# Side-chain swaps in an antibody Fv against a DUF3887 protein

The target is a DUF3887 domain-containing protein from Flavobacteriales, possibly just one domain of it: MKTSIKILALMLMMITSCDMNTRLTTTELTEQVQEHILEKWEELYSEEELDEVELKSFILVHKSDNEYSGVLETIEYGEEYSYTVSVIYDGEYFSWEILY

The starting Fv, with VH and VL each numbered sequentially, is: VH: EVQLQQSGPELVKPGASVKISCKASGYTFTGAFMNWVKQSHGKNLEWIGLIVPSSGYTRYNQKFKGKATLTVDKSSRTAYMELLSLTSEDSAVYYCARQRPSIFGLDVWGAGTTVTVSS VL: DIQMTQTTSSLSASLGDRVTISCRASQDIRNVLHWYQQKPDGTVNLLIFYLSSRASGVPSRFSGSGSGTDYSLTISNLEQEDIATYFCQQTFTYPATFGGGTKLEIK

Backbone model:
Amino acid sequence: MKTSIKILALMLMMITSCDMNTRLTTTELTEQVQEHILEKWEELYSEEELDEVELKSFILVHKSDNEYSGVLETIEYGEEYSYTVSVIYDGEYFSWEILY
Amino acid sequence: EVQLQQSGPELVKPGASVKISCKASGYTFTGAFMNWVKQSHGKNLEWIGLIVPSSGYTRYNQKFKGKATLTVDKSSRTAYMELLSLTSEDSAVYYCARQRPSIFGLDVWGAGTTVTVSS
Amino acid sequence: DIQMTQTTSSLSASLGDRVTISCRASQDIRNVLHWYQQKPDGTVNLLIFYLSSRASGVPSRFSGSGSGTDYSLTISNLEQEDIATYFCQQTFTYPATFGGGTKLEIK
């Protein structure tokens, strides 16, 4: 809940800024999606479950229109993983989906 | 190929205990969580709990605290669940299931172990 | 505990049909919902995790959707191999809980 409140507060400032400003750059969107992924982990797992879980890198490439393709690299209990991530961003809202 | 091999069926008397095993292969045992799930009458699924093999940390469904104990043996890549003070309500199929942190769901399941508690 | 309800316990459809299986949560689960397929022989497979992400090897005819308390699994172009029981599961709040299952049969 507190993590969601922090995101909401940030989104409220961004919503105000977005109403006055243009679309987020791919770099800015990458940072926002990465933060959201990390916040979801913290929301769903205990500290003991996340003890050896690390986001190694996250990169997005703009494909077309509202579609972005990304690569999420993690270290999970000593094992490295790479996931393809689909991101949809309409200029105001985004969503992400891991393609496993 | 990732596989979870569970021990065979158990026929036990009320009041006894049973310990069922789940041996992992095809992945790094300490690299994922191990969950246990009860299926009653071939239908109802109940989450029992999980164990983090690297540390031994456990999380239990409160309903199964005092009934189930989860452990691991890292050297044999085996997870165990012990069920205590068995009653007919404990007759079910029990599954072990792997959970990778980034997947959130249970991506690999064992074939199940049938426990039958006979009066 | 969060109760997960699949009101349809059994469903019959024809090959090639499009089928939607519903799952309702007793409170908002913030899209942290997964779908499993249990074949008649008892084999359980993860189909969809975290609302809409398909697990490895799952055909594109399977899709998940929903928000808040209402969620759905859609199977398009039904095939014989889709005969199974389908379970939803939330892992937003522990204990993780499953729906009661929806058995799918092909006419």

Every structure and binding outcome here is a computed prediction, and none is measured in the laboratory.

## Round 1: VH S102A and F104P

VH S102 hydrogen-bonds to target E76 and rests on Y83, while VH F104 lies against target W41, L44 and Y45. How do these swaps affect the bound state?

Result: Its predicted stability is essentially unaltered, so the starting design remains the incumbent, the best so far. The alanine keeps only target Y83 and the proline only L44. New contacts, including VH I103 with target Y83, may compensate.

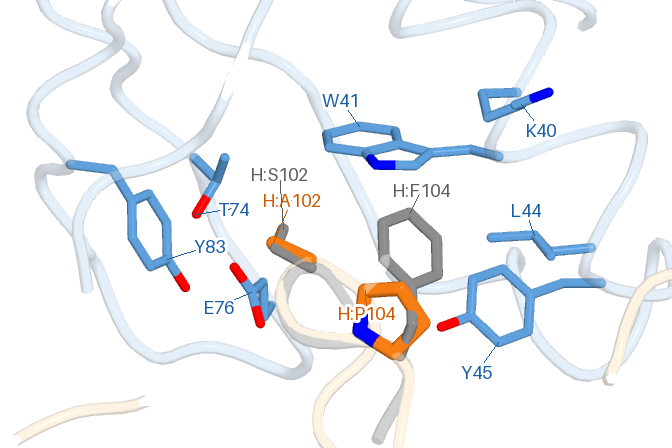
VH S102A and F104P near target W41, L44, E76 and Y83, with old side chains gray, new ones orange and target residues blue. Dashes in these pictures mark polar contacts in a single prediction; the text follows the consensus of the predictions, so the two can differ.

## Round 2: VH S102F and VL R54K

VH S102 bonds to target E76, and VL R54 grazes target E97 and Y100. Should this variant count as a downgrade?

Result: Yes, a predicted downgrade. The phenylalanine touches target W41, V53, T74, E76 and Y83, while the lysine only brushes Y100. The ring may crowd its site despite the extra contacts.

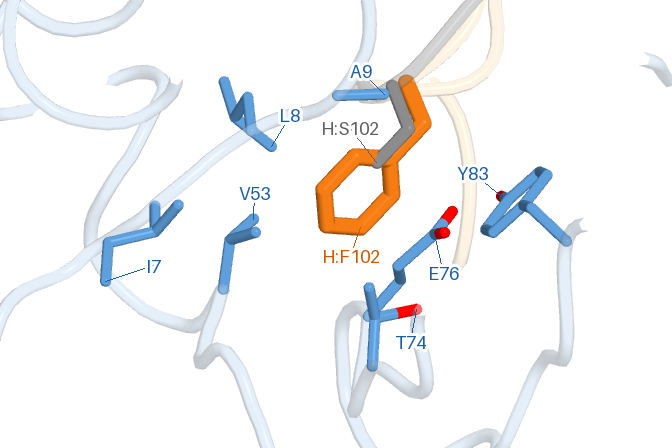
VH S102F near target V53, T74, E76 and Y83.

## Round 3: VH S54L and R100H

VH S54 rests on target Y77. VH R100 lies against target Y81 and Y83 and hydrogen-bonds to Y83 and Y100. Is the variant worth pursuing?

Result: No, it is predicted to bind far worse. No reliable complex emerges, so contacts cannot explain why, although histidine lacks arginine's reach.

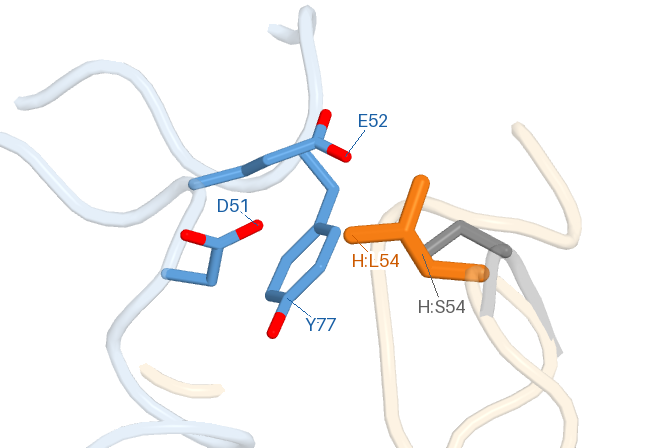
VH S54L, overlaid on the incumbent's pose, near target D51, E52 and Y77.

## Round 4: VH L50K, VH I103V and VL Y50D

VH L50 skims target E49, VH I103 sits against target Y100, and VL Y50 against target K40 and W96. True or false: these swaps change binding very little.

Result: False; predicted binding improves, and all three carry forward. VH K50 forms a salt bridge with target E49, VL D50 forms one with target K40, and the valine retains Y100. VL R30 also loses its like-charge encounter with target K40. Better charge matching probably helps, though no swap is isolated.

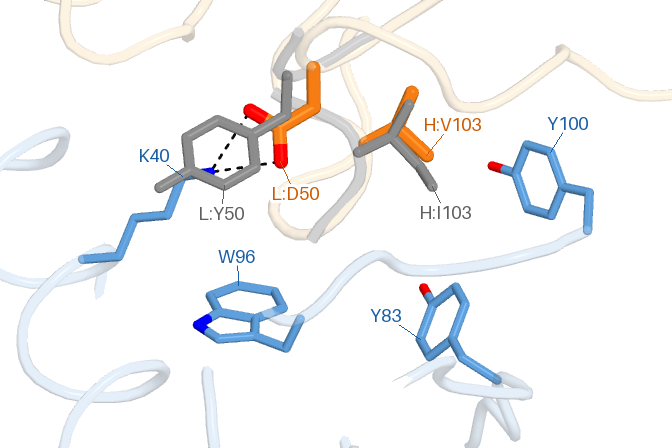
VL Y50D and VH I103V near target K40, W96 and Y100.

## Round 5: VH R100L and VL A55M

VH R100 now lies on target Y81 and bonds to Y83, while VL A55 hardly reaches target Y100. Can we make these swaps without losing binding?

Result: No, predicted binding drops sharply, leaving no trustworthy pose. Both variants lacking VH R100 fare badly, which suggests its long, charged side chain matters, but each includes another swap.

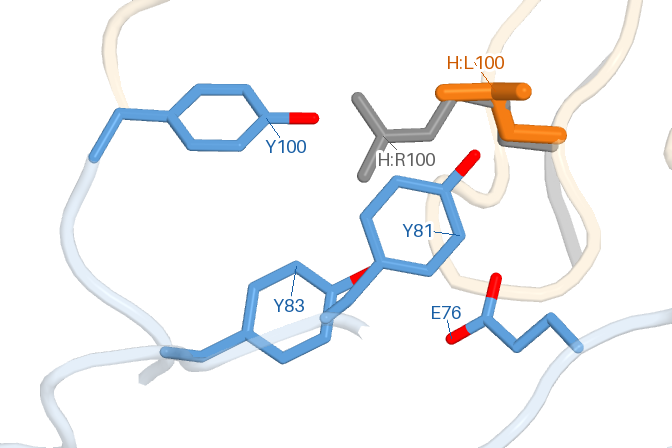
VH R100L, overlaid on the incumbent's pose, near target E76, Y81, Y83 and Y100.

## Round 6: VH G31S and S102A

VH G31 grazes target E76 and Y77, and VH S102 still contacts target E76 and Y83. What happens to the bound state?

Result: It is predicted to be stabilised, giving a new incumbent. VH S31 touches target E79 and hydrogen-bonds to Y81. The alanine gives up target E76, which now forms a salt bridge with VH R100, and VH R98 and D107 bond to target Y100. This reorganised polar network may explain the gain.

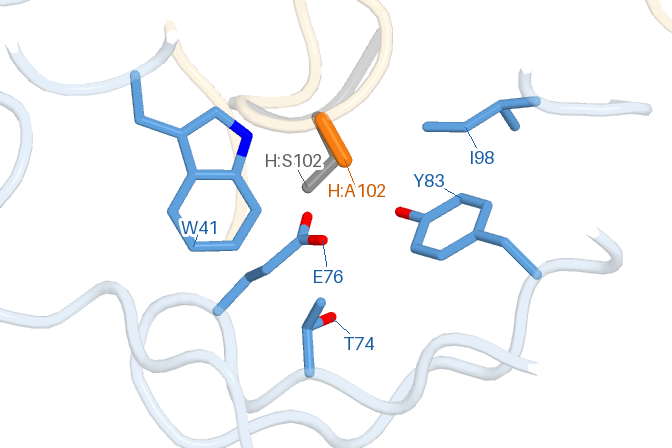
VH S102A near target W41, E76 and Y83.

## Round 7: VH F104R and D107Q

VH F104 covers target K40, W41, L44 and Y45, and VH D107 hydrogen-bonds to target Y100. Is this a step down from the incumbent?

Result: Yes, the prediction is a step down. The arginine keeps only target L44, and the glutamine touches Y100 without bonding. The salt bridge from VH R59 to target E49 also disappears. A charge probably suits the largely hydrophobic patch around target L44 poorly.

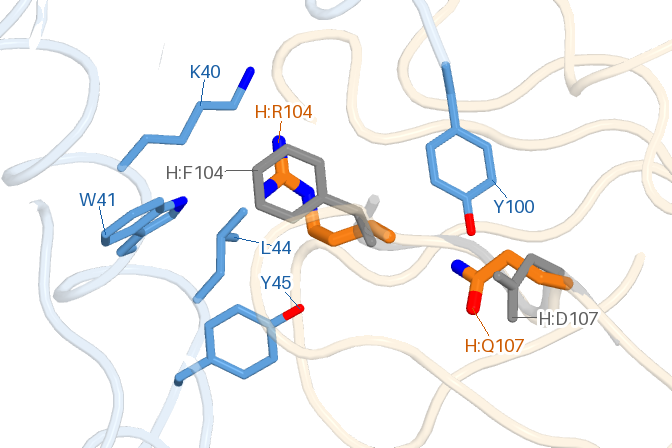
VH F104R and D107Q near target K40, W41, L44, Y45 and Y100.

## Round 8: VH F33N and S54A

VH F33 nestles among target Y45, E49 and Y77, and VH S54 also meets Y77. Does this pair merit pursuing?

Result: No, modelled binding is far worse. The asparagine hydrogen-bonds to target Y77 but loses Y45 and E49, and the alanine scarcely reaches Y77. Neighbouring VH contacts with target S46 and E49 go too, suggesting that the ring supports this whole patch.

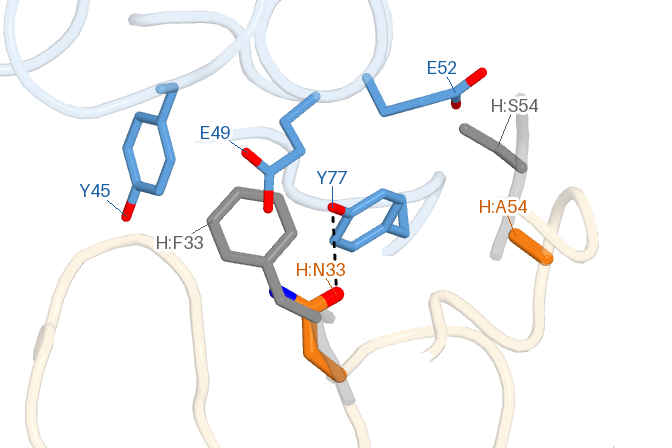
VH F33N and S54A near target Y45, E49 and Y77.

## Round 9: VH S31V and VL Y94V

VH S31 touches target E79 and bonds to Y81, while VL Y94 brushes target L44, Y45 and E49. True or false: binding hardly changes.

Result: True, as predicted, and the incumbent stays. VH V31 rests on target Y77 and E79, and VL V94 makes no lasting contact. Added packing may offset the lost hydrogen bond.

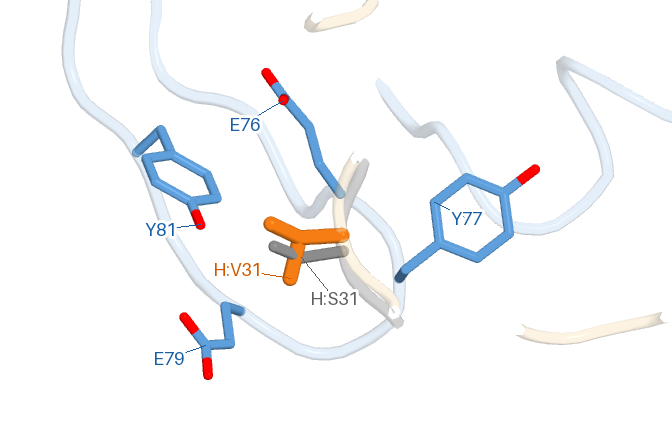
VH S31V near target Y77, E79 and Y81.

## Round 10: VH Y57R and Q99F

VH Y57 hydrogen-bonds to target S46 and lies across E48 and E49. VH Q99 bonds to target Y45. Are these swaps safe for binding?

Result: No, binding is expected to fall steeply. With no dependable pose, the cause stays open. Arginine looks suited to the nearby glutamates, but the pair removes a ring and a polar side chain that both make hydrogen bonds.

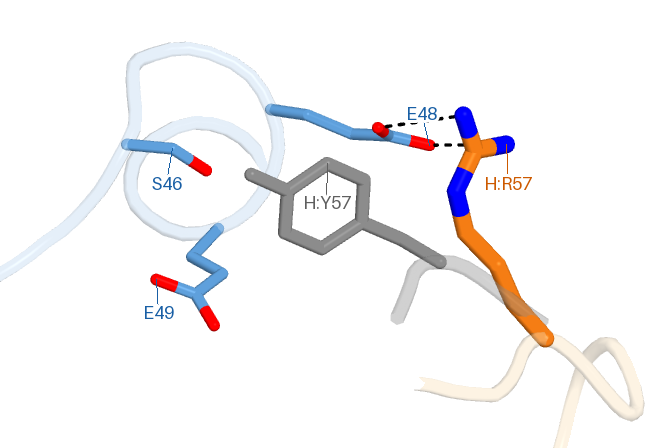
VH Y57R near target S46, E48 and E49.

## Round 11: VH T28Y and VL F49L

VH T28 hydrogen-bonds to target E79, and the framework residue VL F49 contacts target I98 and Y100. How does the bound state respond?

Result: It is about as stable in the prediction, so neither swap is kept. The tyrosine touches target E79 without bonding, and the leucine retains only Y100. Neither lost contact seems essential.

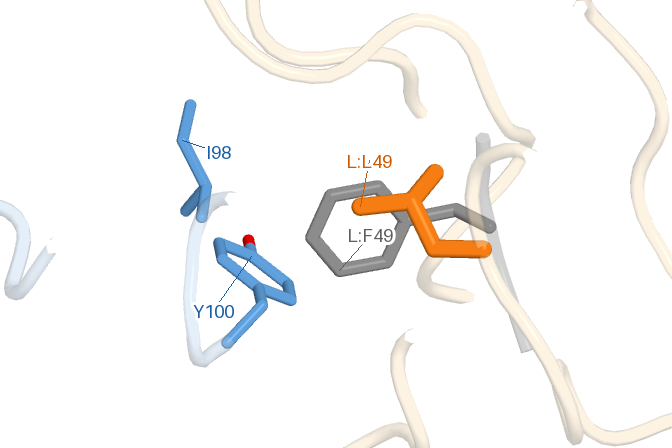
VL F49L near target I98 and Y100.

## Round 12: VH V103I and VL F49I

VH V103 rests on target Y100, and VL F49 on target I98 and Y100. Would you call this variant a downgrade?

Result: No, it is a predicted upgrade and becomes the incumbent. The restored VH I103 reaches target Y83, I98 and Y100, while VL I49 keeps Y100. VH R100 shifts its hydrogen bonding from target Y83 and Y100 to Y81. The two isoleucines may fill this hydrophobic surface better together.

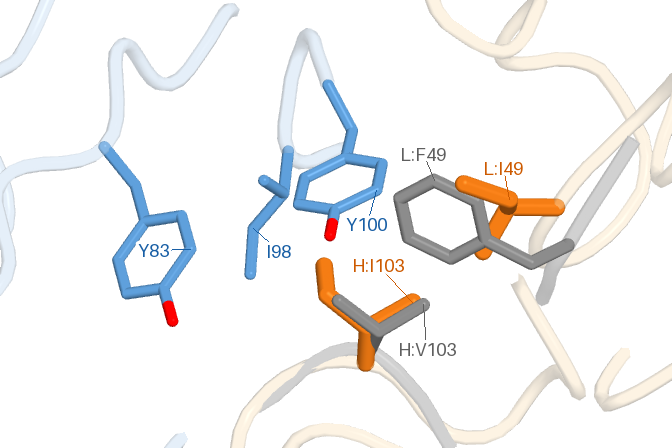
VH V103I and VL F49I near target Y83, I98 and Y100.

## Round 13: VH V52I and F104P

VH V52 contacts target E49 and Y77, and VH F104 spans target K40, W41, L44 and Y45. Is this one worth taking further?

Result: Not for binding, which is predicted to be about unchanged. The isoleucine keeps both partners, while the proline merely grazes target Y45 and Y100. VH A102 gains target W41 and E76, perhaps compensating. As in round 1, the ring proves replaceable by proline in the model.

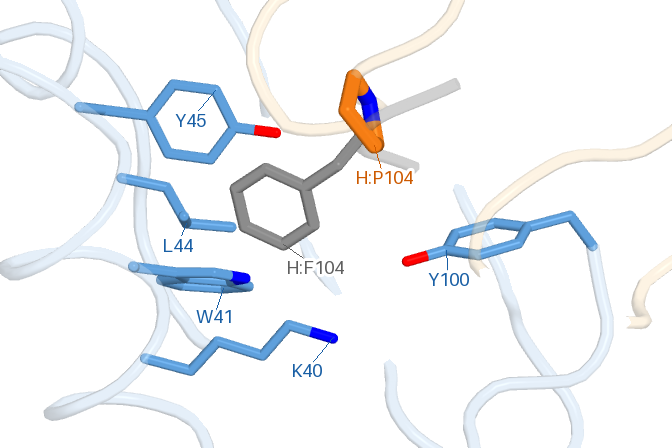
VH F104P near target K40, W41, L44 and Y45.

## Round 14: VH R59I, VH P101N and VL F92Y

VH R59 forms a salt bridge with target E49. VH P101 bonds through its backbone to target Y45 and touches V53, E76 and Y77. VL F92 lies on target E43 and L44. True or false: these swaps make little difference.

Result: False; computed binding deteriorates severely, and no convincing complex forms. Losing a charge pair or proline's rigidity could be responsible, but the three swaps cannot be separated.

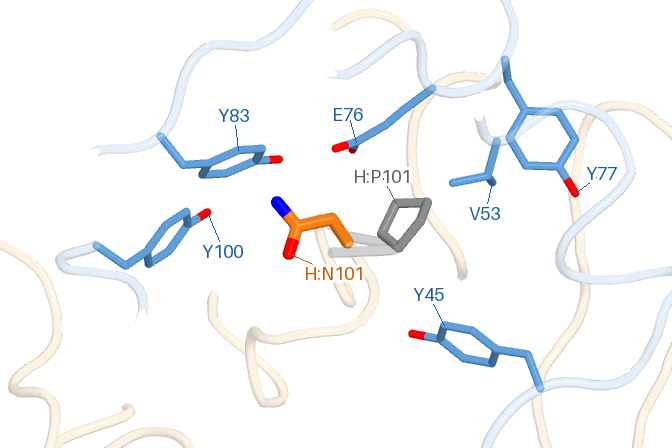
VH P101N, overlaid on the incumbent's pose, near target Y45, V53, E76 and Y77.

## Round 15: VH K50D and VL Y94V

VH K50 pairs with target E49, to which VL Y94 now also hydrogen-bonds. Can we adopt both swaps and keep binding?

Result: No, predicted binding drops a long way. The aspartate puts a negative charge beside target E49, the valine loses contact, and VH R100 lets go of its bonds to target E76 and Y81. Repulsion is the likelier cause, since VL Y94V is tolerated in round 9, although the tyrosine has no hydrogen bond to lose there.

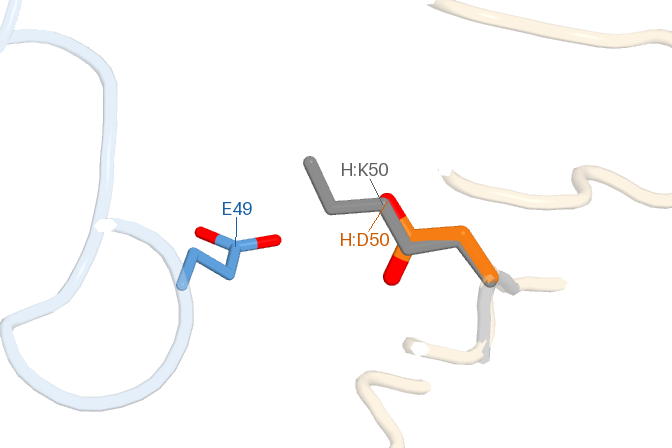
VH K50D near target E49, with the incumbent overlaid on the new pose.

## Round 16: VL S53D and S56Y

VL S53 touches target E97 and hydrogen-bonds to the backbone of I98. VL S56 shares a backbone hydrogen bond with target Y100. What is the effect on the bound state?

Result: It is predicted to be destabilised. Both hydrogen bonds survive, but the aspartate sits close to target E97, so like charges probably account for the loss.

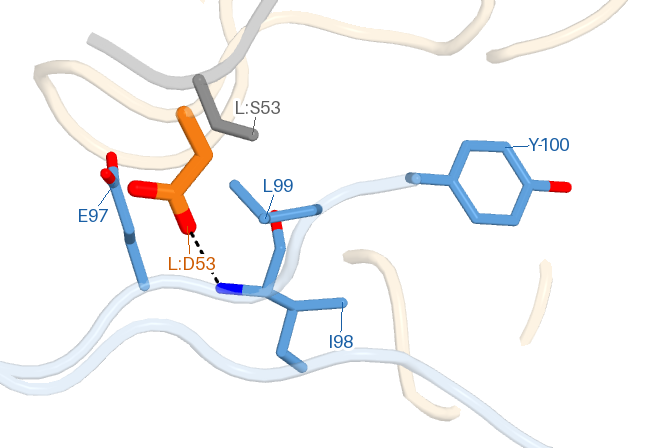
VL S53D near target E97 and I98.

## Round 17: VH P101K and A102K

VH P101 meets target Y45, V53, E76 and Y77, and VH A102 rests on target Y83. Does this variant rank below the incumbent?

Result: Yes, far below in predicted binding, with no credible pose to inspect. Even near glutamates, two long lysines may not fit where compact residues sit.

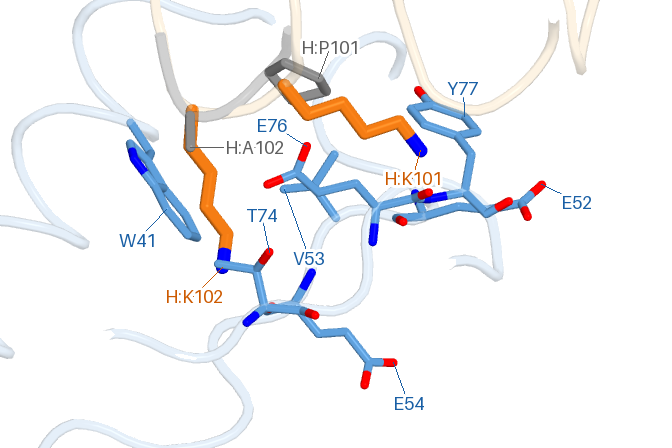
VH P101K and A102K, overlaid on the incumbent's pose, near target W41, V53, E76 and Y77.

## Round 18: VH F104E and VL S53Y

VH F104 lies over target K40, W41, L44 and Y45, and VL S53 contacts target E97 and the I98 backbone. Is the pair worth pursuing?

Result: No, it is expected to bind far worse. The glutamate forms a salt bridge with target K40 and keeps L44, but loses W41 and Y45. The tyrosine bonds to target E97 instead of I98, and several VH R98 and R100 bonds vanish. As in round 7, a charge at VH 104 may be costly.

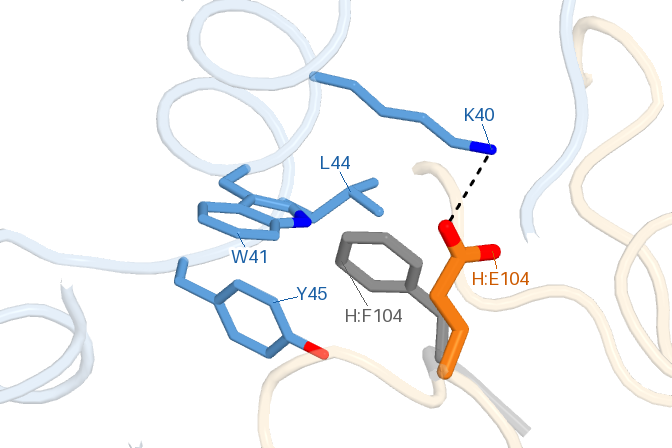
VH F104E near target K40, W41, L44 and Y45.

## What the target wants from a binder

The best design comes from round 12 and carries VH G31S, L50K and S102A with VL F49I and Y50D. It is predicted to bind far better than the start, with a confidently modelled interface.

Its sequence is: VH: EVQLQQSGPELVKPGASVKISCKASGYTFTSAFMNWVKQSHGKNLEWIGKIVPSSGYTRYNQKFKGKATLTVDKSSRTAYMELLSLTSEDSAVYYCARQRPAIFGLDVWGAGTTVTVSS VL: DIQMTQTTSSLSASLGDRVTISCRASQDIRNVLHWYQQKPDGTVNLLIIDLSSRASGVPSRFSGSGSGTDYSLTISNLEQEDIATYFCQQTFTYPATFGGGTKLEIK

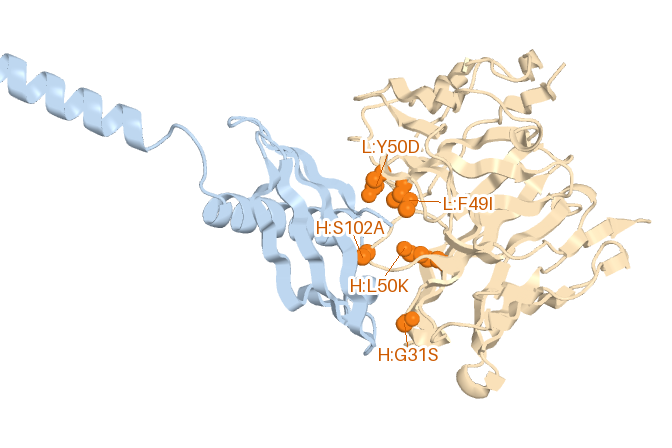
The whole final complex, with the target pale blue, the binder pale orange and side chains that differ from the start as orange spheres.

Because swaps come in groups, single-position lessons are inferences. The predictions favor matched charges: VH K50 and R59 against target E49, VH R100 against target E76, and VL D50 against target K40.

They also favor rings at VH 33 and 57, covering target Y45, E49 and Y77 and bonding to S46. In the CDR-H3 loop, they favor proline at VH 101, a small residue at 102, isoleucine at 103 against target Y83, I98 and Y100, and an uncharged, nonpolar residue at 104. Serine suits VL 53, beside the target's I98 backbone, whereas VH 28, 31 and 52 tolerate some variation and VL 49 accepts an aliphatic side chain.

The predictions disfavor acids beside target E49 or E97, bulk at VH 102, either charge at VH 104, and replacing VH R100. An extra contact, or even a salt bridge, does not ensure better predicted binding when the packing around it is lost.